The binder covers a surface of its target, a bacterial iron-type alcohol dehydrogenase/glycerol dehydrogenase GldA domain protein, that runs from the N-terminal helix across neighboring loops and strands. The binder itself is a 65-residue minibinder with two helices. All structures and effects here come from comparing computed models, and none is measured.

Target sequence: MDYKETIDVLLADFKQGRFIYGENCMGEVGDAVASYGTKAILIRNQFPGIDPLLTPLRSSLHLAGVELILESIDVIRPNAPEEDLLRTAKFLKETQHDVVISMGGGSTIDAVKAAIVLDVLGGEIEDYFGVGKVTETLEKMEKILTPHVAIQTAASSAAHLTKYSNITNLETSQKKLIVDEAIVPQVPVLD

Starting binder: MSLRRLLRYAKIFLSFMRQQARDFEDDDDSDELRELRRFIRKMRKLVRKMSKDVRREERRRRRRR

Predicted structure:
Amino acid sequence: MDYKETIDVLLADFKQGRFIYGENCMGEVGDAVASYGTKAILIRNQFPGIDPLLTPLRSSLHLAGVELILESIDVIRPNAPEEDLLRTAKFLKETQHDVVISMGGGSTIDAVKAAIVLDVLGGEIEDYFGVGKVTETLEKMEKILTPHVAIQTAASSAAHLTKYSNITNLETSQKKLIVDEAIVPQVPVLD
Amino acid sequence: MSLRRLLRYAKIFLSFMRQQARDFEDDDDSDELRELRRFIRKMRKLVRKMSKDVRREERRRRRRR
Repeated sequence: MDYKETIDVLLADFKQGRFIYGENCMGEVGDAVASYGTKAILIRNQFPGIDPLLTPLRSSLHLAGVELILESIDVIRPNAPEEDLLRTAKFLKETQHDVVISMGGGSTIDAVKAAIVLDVLGGEIEDYFGVGKVTETLEKMEKILTPHVAIQTAASSAAHLTKYSNITNLETSQKKLIVDEAIVPQVPVLD
Repeated sequence: MSLRRLLRYAKIFLSFMRQQARDFEDDDDSDELRELRRFIRKMRKLVRKMSKDVRREERRRRRRR
């Protein structure tokens, strides 16, 4: 029995998408990103041990004909504060791109989900807290969200797989939640 | 990839999906929850089979040494 193939079939049946996982899987990311276009933005954390992931990622993107036109490092603080995702949304709006790549833990991935929403749909982040608000607005405006490739670097977080974006208001210390199938990343990656 | 490492990933996926299922209301009967439970059942069976094969592989390796 080929266990890898069996797992891949189960994942495809469930999400109907491409899951990239395993030892040295960064080499597969370029082709997945290239299916969405040739201009990518990378939003990532810096941490010890990132270079063994970044080097194959960059090579993979280059070989697939994908240009990293912006790389923003450590722009999302722990707990995904609203200020940080608003700044990230501004970077997205100012830069022509086909796909957004997030690389980090749950905070980074969740913030990028929200930043993509603001970039594509505009408005205030408060418009999207709750259930189904993103989908409702996408239908009304006849838009789709920019594809999101989420590279999970924290084994304790499922943010790369989920319809949730957990955002913190630093003035009130309250967490607010976007809940919407539309924000599920198109390509979850776990190395 | 070794069978042991592949088993680790399968367990991680199972854990992610179980957490998602726990986020549903107890009285939820949606198609989404039903499909999630089906995935969990299939992945759990796979993890059990993989676990047995890992133990068998480790015993075989010990006898060769």

Each variant mutates the template, meaning the best binder so far, and is judged against it.

What does F16L/L46I, with a mutation in each helix, do to the starting binder?

Prediction: The ranking hardly moves, and the template stays. Binder F16 lies against target S157, A158, H160 and L161, whereas leucine reaches only A158. Binder I46 keeps leucine's contacts with target Y3, T6 and I7. The ring at 16 seems to contribute little despite its broad footprint.

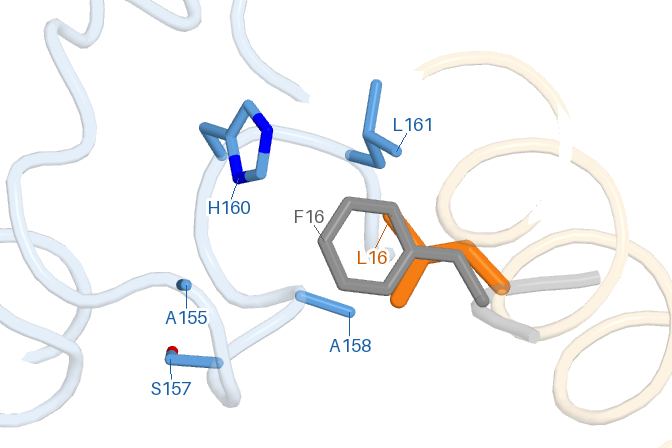
F16L beside target A155, S157, A158, H160 and L161, with the old side chain gray, the new one orange and the target blue. Each close-up shows one of several predicted models, with close polar atoms joined by dashes; the text follows the consensus of the predictions, so the two can differ.

How does E35L/K49M, in the second helix, fare?

Prediction: It is computed to be neutral and is not kept. Binder position 35 only grazes target F14, as glutamate or leucine. Methionine at 49 settles against target M1 and Y3, which lysine merely brushes, but the added nonpolar contact brings no evident benefit.

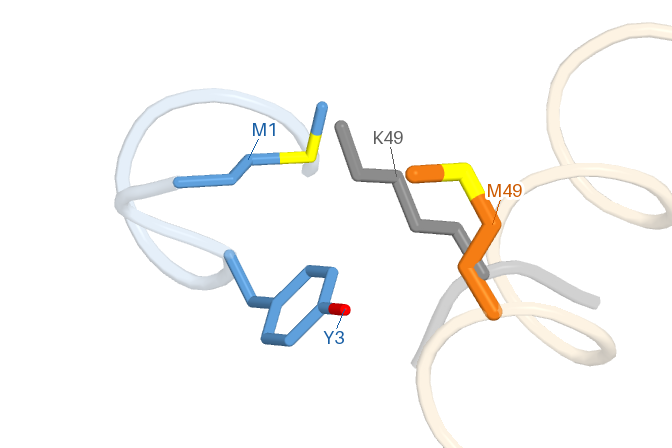
K49M with target M1 and Y3.

What follows from F16Q/E35H?

Prediction: The variant ranks higher and becomes the template. Binder Q16 lies along target A155 to A158 and hydrogen-bonds to the backbone of A154 and S157, which an amide can do and phenylalanine or leucine cannot. Binder H35 rests against target F14, and binder Y9 gains a hydrogen bond to the backbone of target E23. Either mutation could account for the improvement.

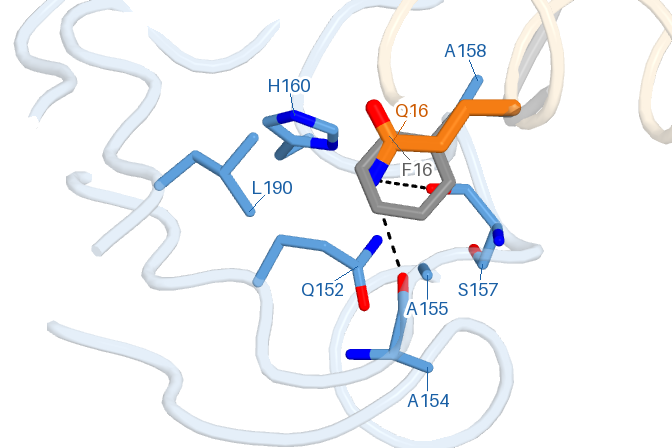
F16Q, with the old binder laid onto the new pose, among target Q152, A154, A155, S157, A158, H160 and L190.

How does I12T/D27Q, in the first helix, compare?

Prediction: It is predicted to strengthen binding, and both mutations are carried forward. Binder T12 touches target A155 as isoleucine does. Binder D27 has no steady partner, but the longer, uncharged glutamine reaches target L177. Around target Y164, binder D29 gains a hydrogen bond while binder Q20 loses contact. The two mutations' shares cannot be separated.

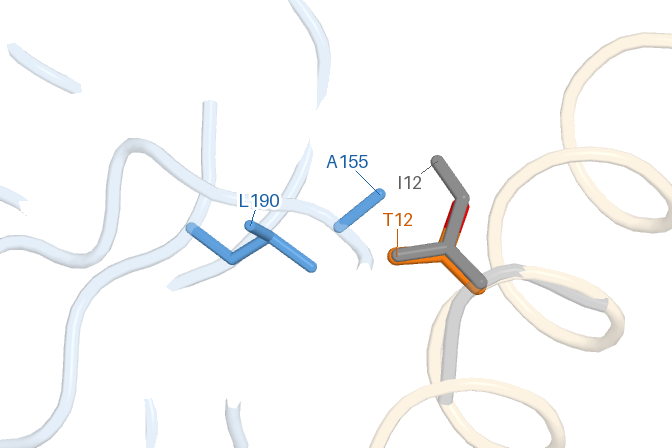
I12T near target A155 and L190.

What is the effect of M43F/M50L, facing the target's N-terminal helix?

Prediction: A predicted loss, so the template stands. Binder F43 adds target I7 to methionine's contact with L10, while binder L50 keeps target Y3 but lets go of I7. Binder H35 also loses a hydrogen bond to the backbone of target F14. Flexible methionines may fit this helix better than a rigid ring or a shorter, branched chain.

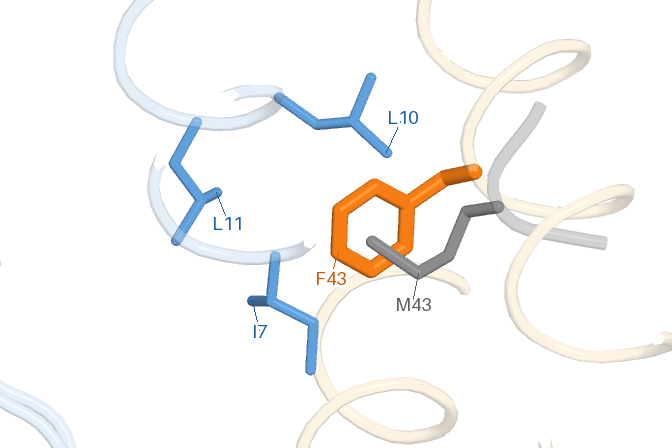
M43F against target I7, L10 and L11.

What about L3W/F24M, at opposite ends of the first helix?

Prediction: It ranks level with the template and is set aside. Binder W3 meets target Y3 just as leucine does, finding no new partner for its larger surface. Binder M24 retains target Y164 but gives up phenylalanine's contact with L177, apparently at little cost.

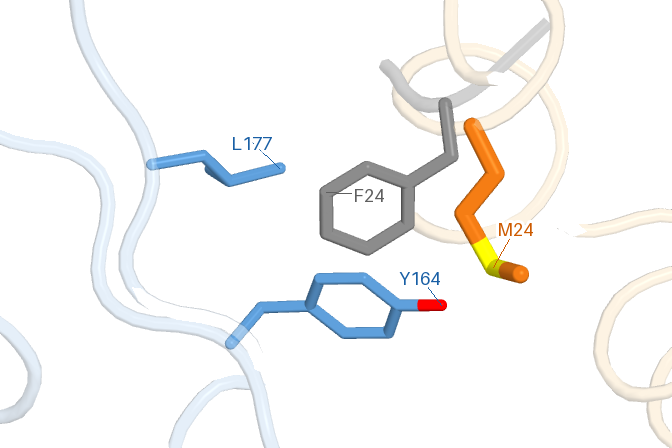
F24M beside target Y164 and L177.

How does the first helix respond to F13I/M17L?

Prediction: The pair is computed to be unfavorable and is dropped. Binder F13 spans a hydrophobic patch of target I7, L11, F19, Y21 and L190, of which isoleucine reaches only F19 and Y21. Binder L17 keeps target F14 and L161 but loses methionine's contact with A158. The replacements remain nonpolar, so size and shape probably matter here.

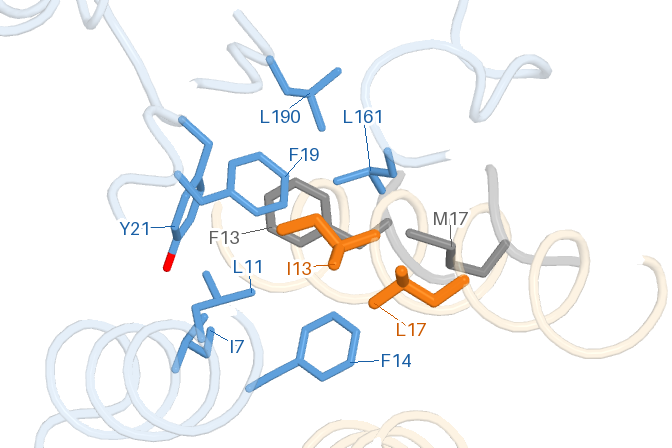
F13I and M17L among target I7, L11, F14, F19, Y21, L161 and L190.

What does Q20I do on its own?

Prediction: It ranks lower, and glutamine stays. Binder Q20 touches target T162, whereas isoleucine finds no lasting partner. Nearby, binder Q16 loses its hydrogen bond to the backbone of target A154, and binder Y9 loses one to that of target G22. A branched nonpolar side chain seems to unsettle the fit along these loops.

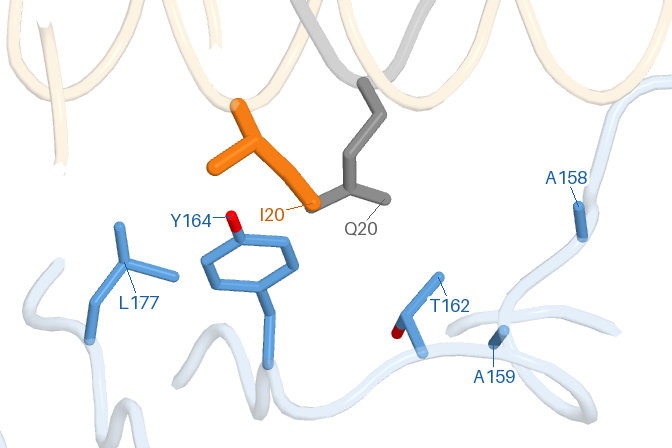
Q20I near target A158, A159, T162, Y164 and L177.

What happens with F39I, midway along the second helix?

Prediction: It is predicted to diminish binding sharply and is rejected. Binder F39 sits against target L10, L11 and F14. Isoleucine loses both leucines and touches target D13 and F14 instead. Binder Q16 also loses its bond to target A154, and binder M17 its contact with target L161. This lone mutation suggests that the ring anchors the wider interface.

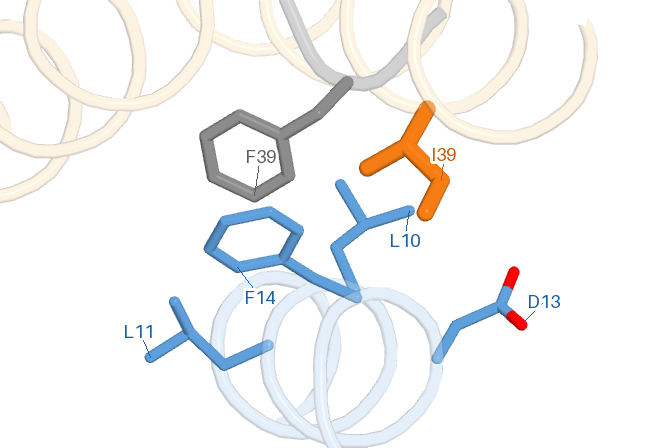
F39I with target L10, L11, D13 and F14.

Where does L6W/L46H, with a mutation in each helix, rank?

Prediction: It ranks lower and is not adopted. Binder L6 and L46 both touch target I7, and neither replacement does. W6 reaches target Y21 instead, H46 hydrogen-bonds to the backbone of target Y3, and binder M50 also leaves I7. Binder A10 picks up that isoleucine, but the new contacts apparently cannot make up for the lost aliphatic packing.

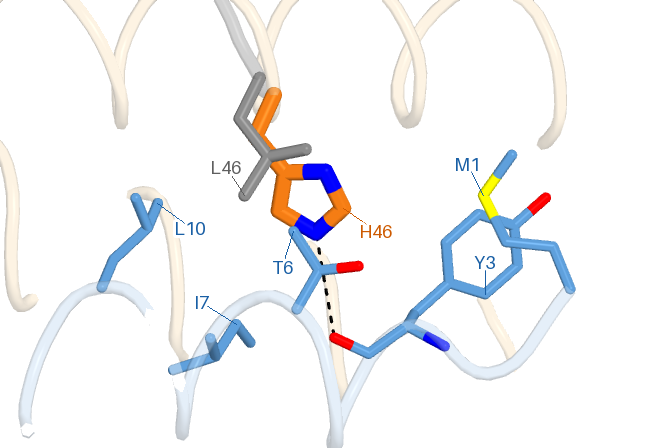
L46H beside target M1, Y3, T6, I7 and L10.

What comes of F13E/M17V?

Prediction: A large predicted loss, leaving the template in place. The variant yields no reliable pose, so its contacts cannot be read. In the template, binder F13 covers the hydrophobic patch around target L11 and Y21, and binder M17 meets target F14, A158 and L161. A charge at 13 and a short side chain at 17 plausibly suit these surfaces poorly.

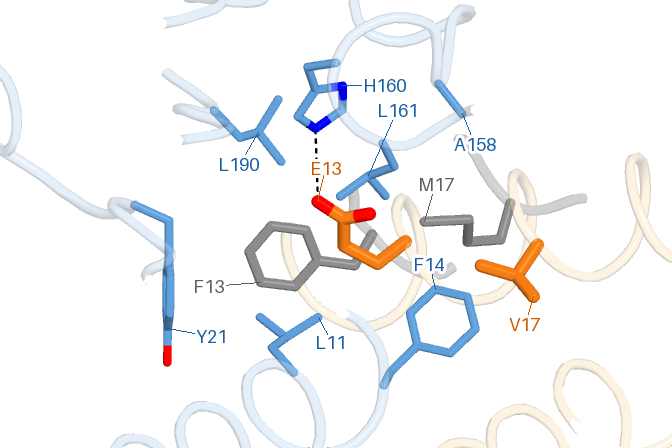
F13E and M17V with target L11, F14, Y21, A158, H160, L161 and L190.

How does F39I/L46A perform?

Prediction: It ranks far lower and is discarded. Binder I39 again trades target L10 and L11 for D13. Alanine at 46 only skims target Y3 and T6 and misses I7, all of which leucine contacts. Since F39I alone does severe damage, the cost of L46A is unclear.

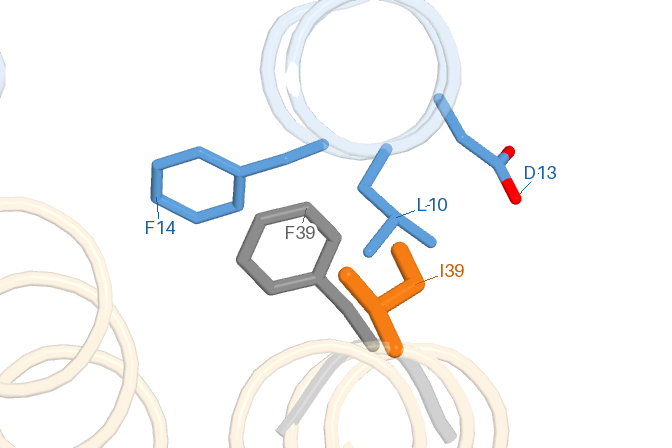
F39I, with the old binder laid onto the new pose, beside target L10, D13 and F14.

What does E32H, early in the second helix, change?

Prediction: It is predicted to boost binding and joins the template. Binder E32 forms a salt bridge with target K163 but also sits near the like-charged target E181. Histidine gives up the bridge, hydrogen-bonds to the K163 backbone, and adds target F14 and T162 to its contacts with K163 and Y164. Binder Q20 gains hydrogen bonds to the backbone of target A158 and A159. Closer fit and relief of repulsion probably outweigh the losses, which include the contacts of binder T12, Q27 and D29.

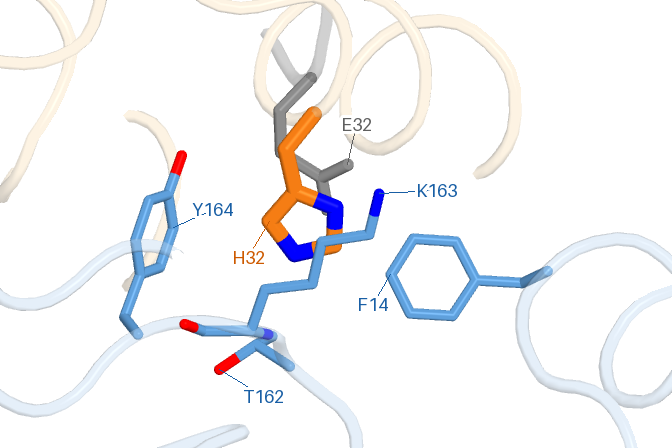
E32H among target F14, T162, K163 and Y164.

How does D29Q/F39I do on this template?

Prediction: It is computed to be strongly unfavorable and goes no further. Binder position 29, in the connecting loop, has no steady partner as either residue. Binder I39 once more misses target L10 and L11, and binder Q20 loses its bond to target A158. The earlier result for F39I alone makes it the likely cause.

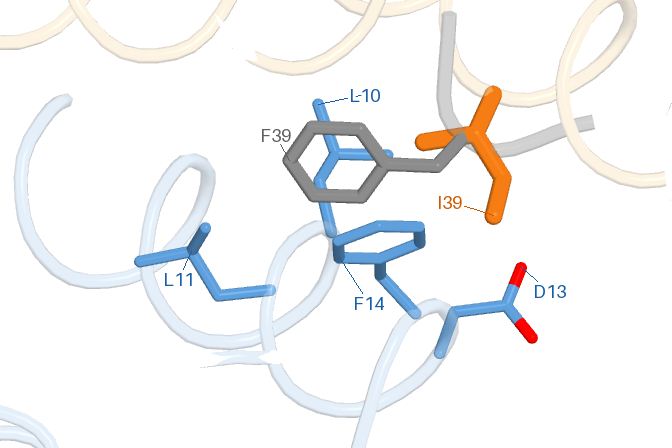
F39I against target L10, L11, D13 and F14.

What results from D23M/F24D, late in the first helix?

Prediction: It is predicted to weaken binding, so the template holds. Binder M23 reaches target Y164, where aspartate has no stable contact. Binder D24 hydrogen-bonds to that tyrosine but lacks phenylalanine's packing against target Y164, N166 and L177. The new hydrogen bonds seem a poor exchange for nonpolar cover.

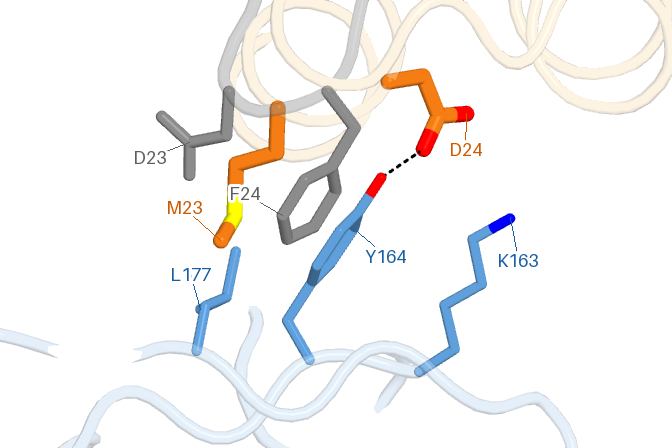
F24D and D23M, with the old binder laid onto the new pose, near target K163, Y164 and L177.

What if the pair is D23M/M50L?

Prediction: No clear change emerges, and the template is retained. Binder M23 just brushes target N166, and binder L50 keeps target Y3 while losing I7. Both mutations look tolerable, which points to F24D and M43F as the likelier causes of the earlier losses, although M43F was tried on an older template.

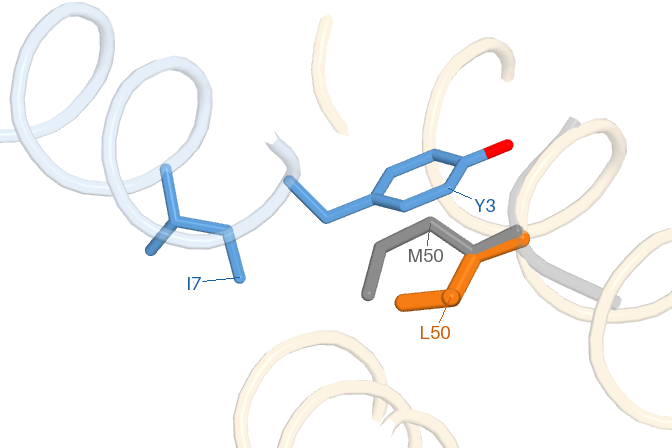
M50L with target Y3 and I7.

How does S30F/H35V, in the loop and second helix, turn out?

Prediction: It ranks much lower and is not kept. Binder S30 lightly touches target V131 and V179, and binder H35 rests on target F14, but neither replacement holds a contact. Binder Q20 also loses its bonds to target A158 and A159. A bulky loop residue or a helix-disfavoring valine could shift the fit, though the contacts do not show which.

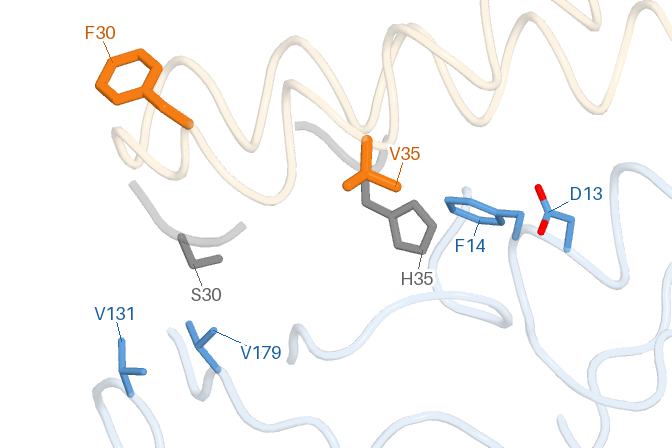
H35V and S30F near target D13, F14, V131 and V179.

The best design overall carries I12T/F16Q/D27Q/E32H/E35H. It ranks far higher than the start, and its interface is modelled with confidence.

Final binder: MSLRRLLRYAKTFLSQMRQQARDFEDQDDSDHLRHLRRFIRKMRKLVRKMSKDVRREERRRRRRR

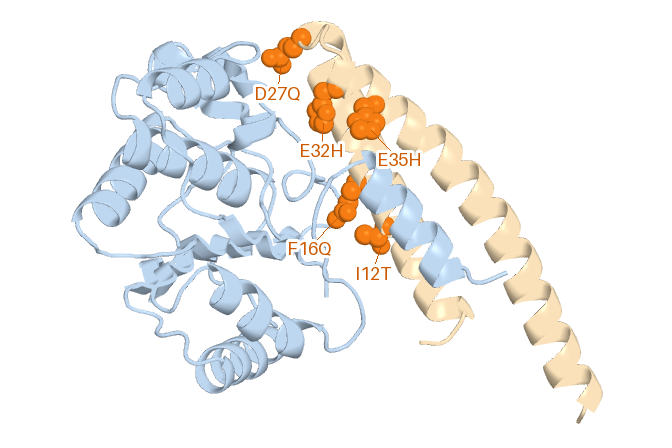
The final complex, with the target pale blue, the binder pale orange and side chains that differ from the start as orange spheres.

What does this target want from a binder?

The predictions favor large hydrophobic side chains against the target's N-terminal helix and the patch beside it. The clearest case is binder F39, over target L10, L11 and F14. Paired mutations also support binder F13 and M17 on that patch, L6 and L46 around target I7, and M43 against target L10.

Along the target's A154 to Y164 stretch, they favor polar side chains able to bond with the backbone: binder Q16, Q20 and H32, though Q16 arrives together with H35, which rests on target F14. Binder position 24 appears to need a sizeable nonpolar group over target Y164, while positions 3, 23, 49 and 50 tolerate the substitutions tried.

The models argue against isoleucine at binder 39 or 20 and glutamate at 32. With less certainty about individual blame, they also disfavor shrinking 13 and 17, placing an acid at 13 or 24, putting rings at 6, 43 or 46, and combining phenylalanine at 30 with valine at 35.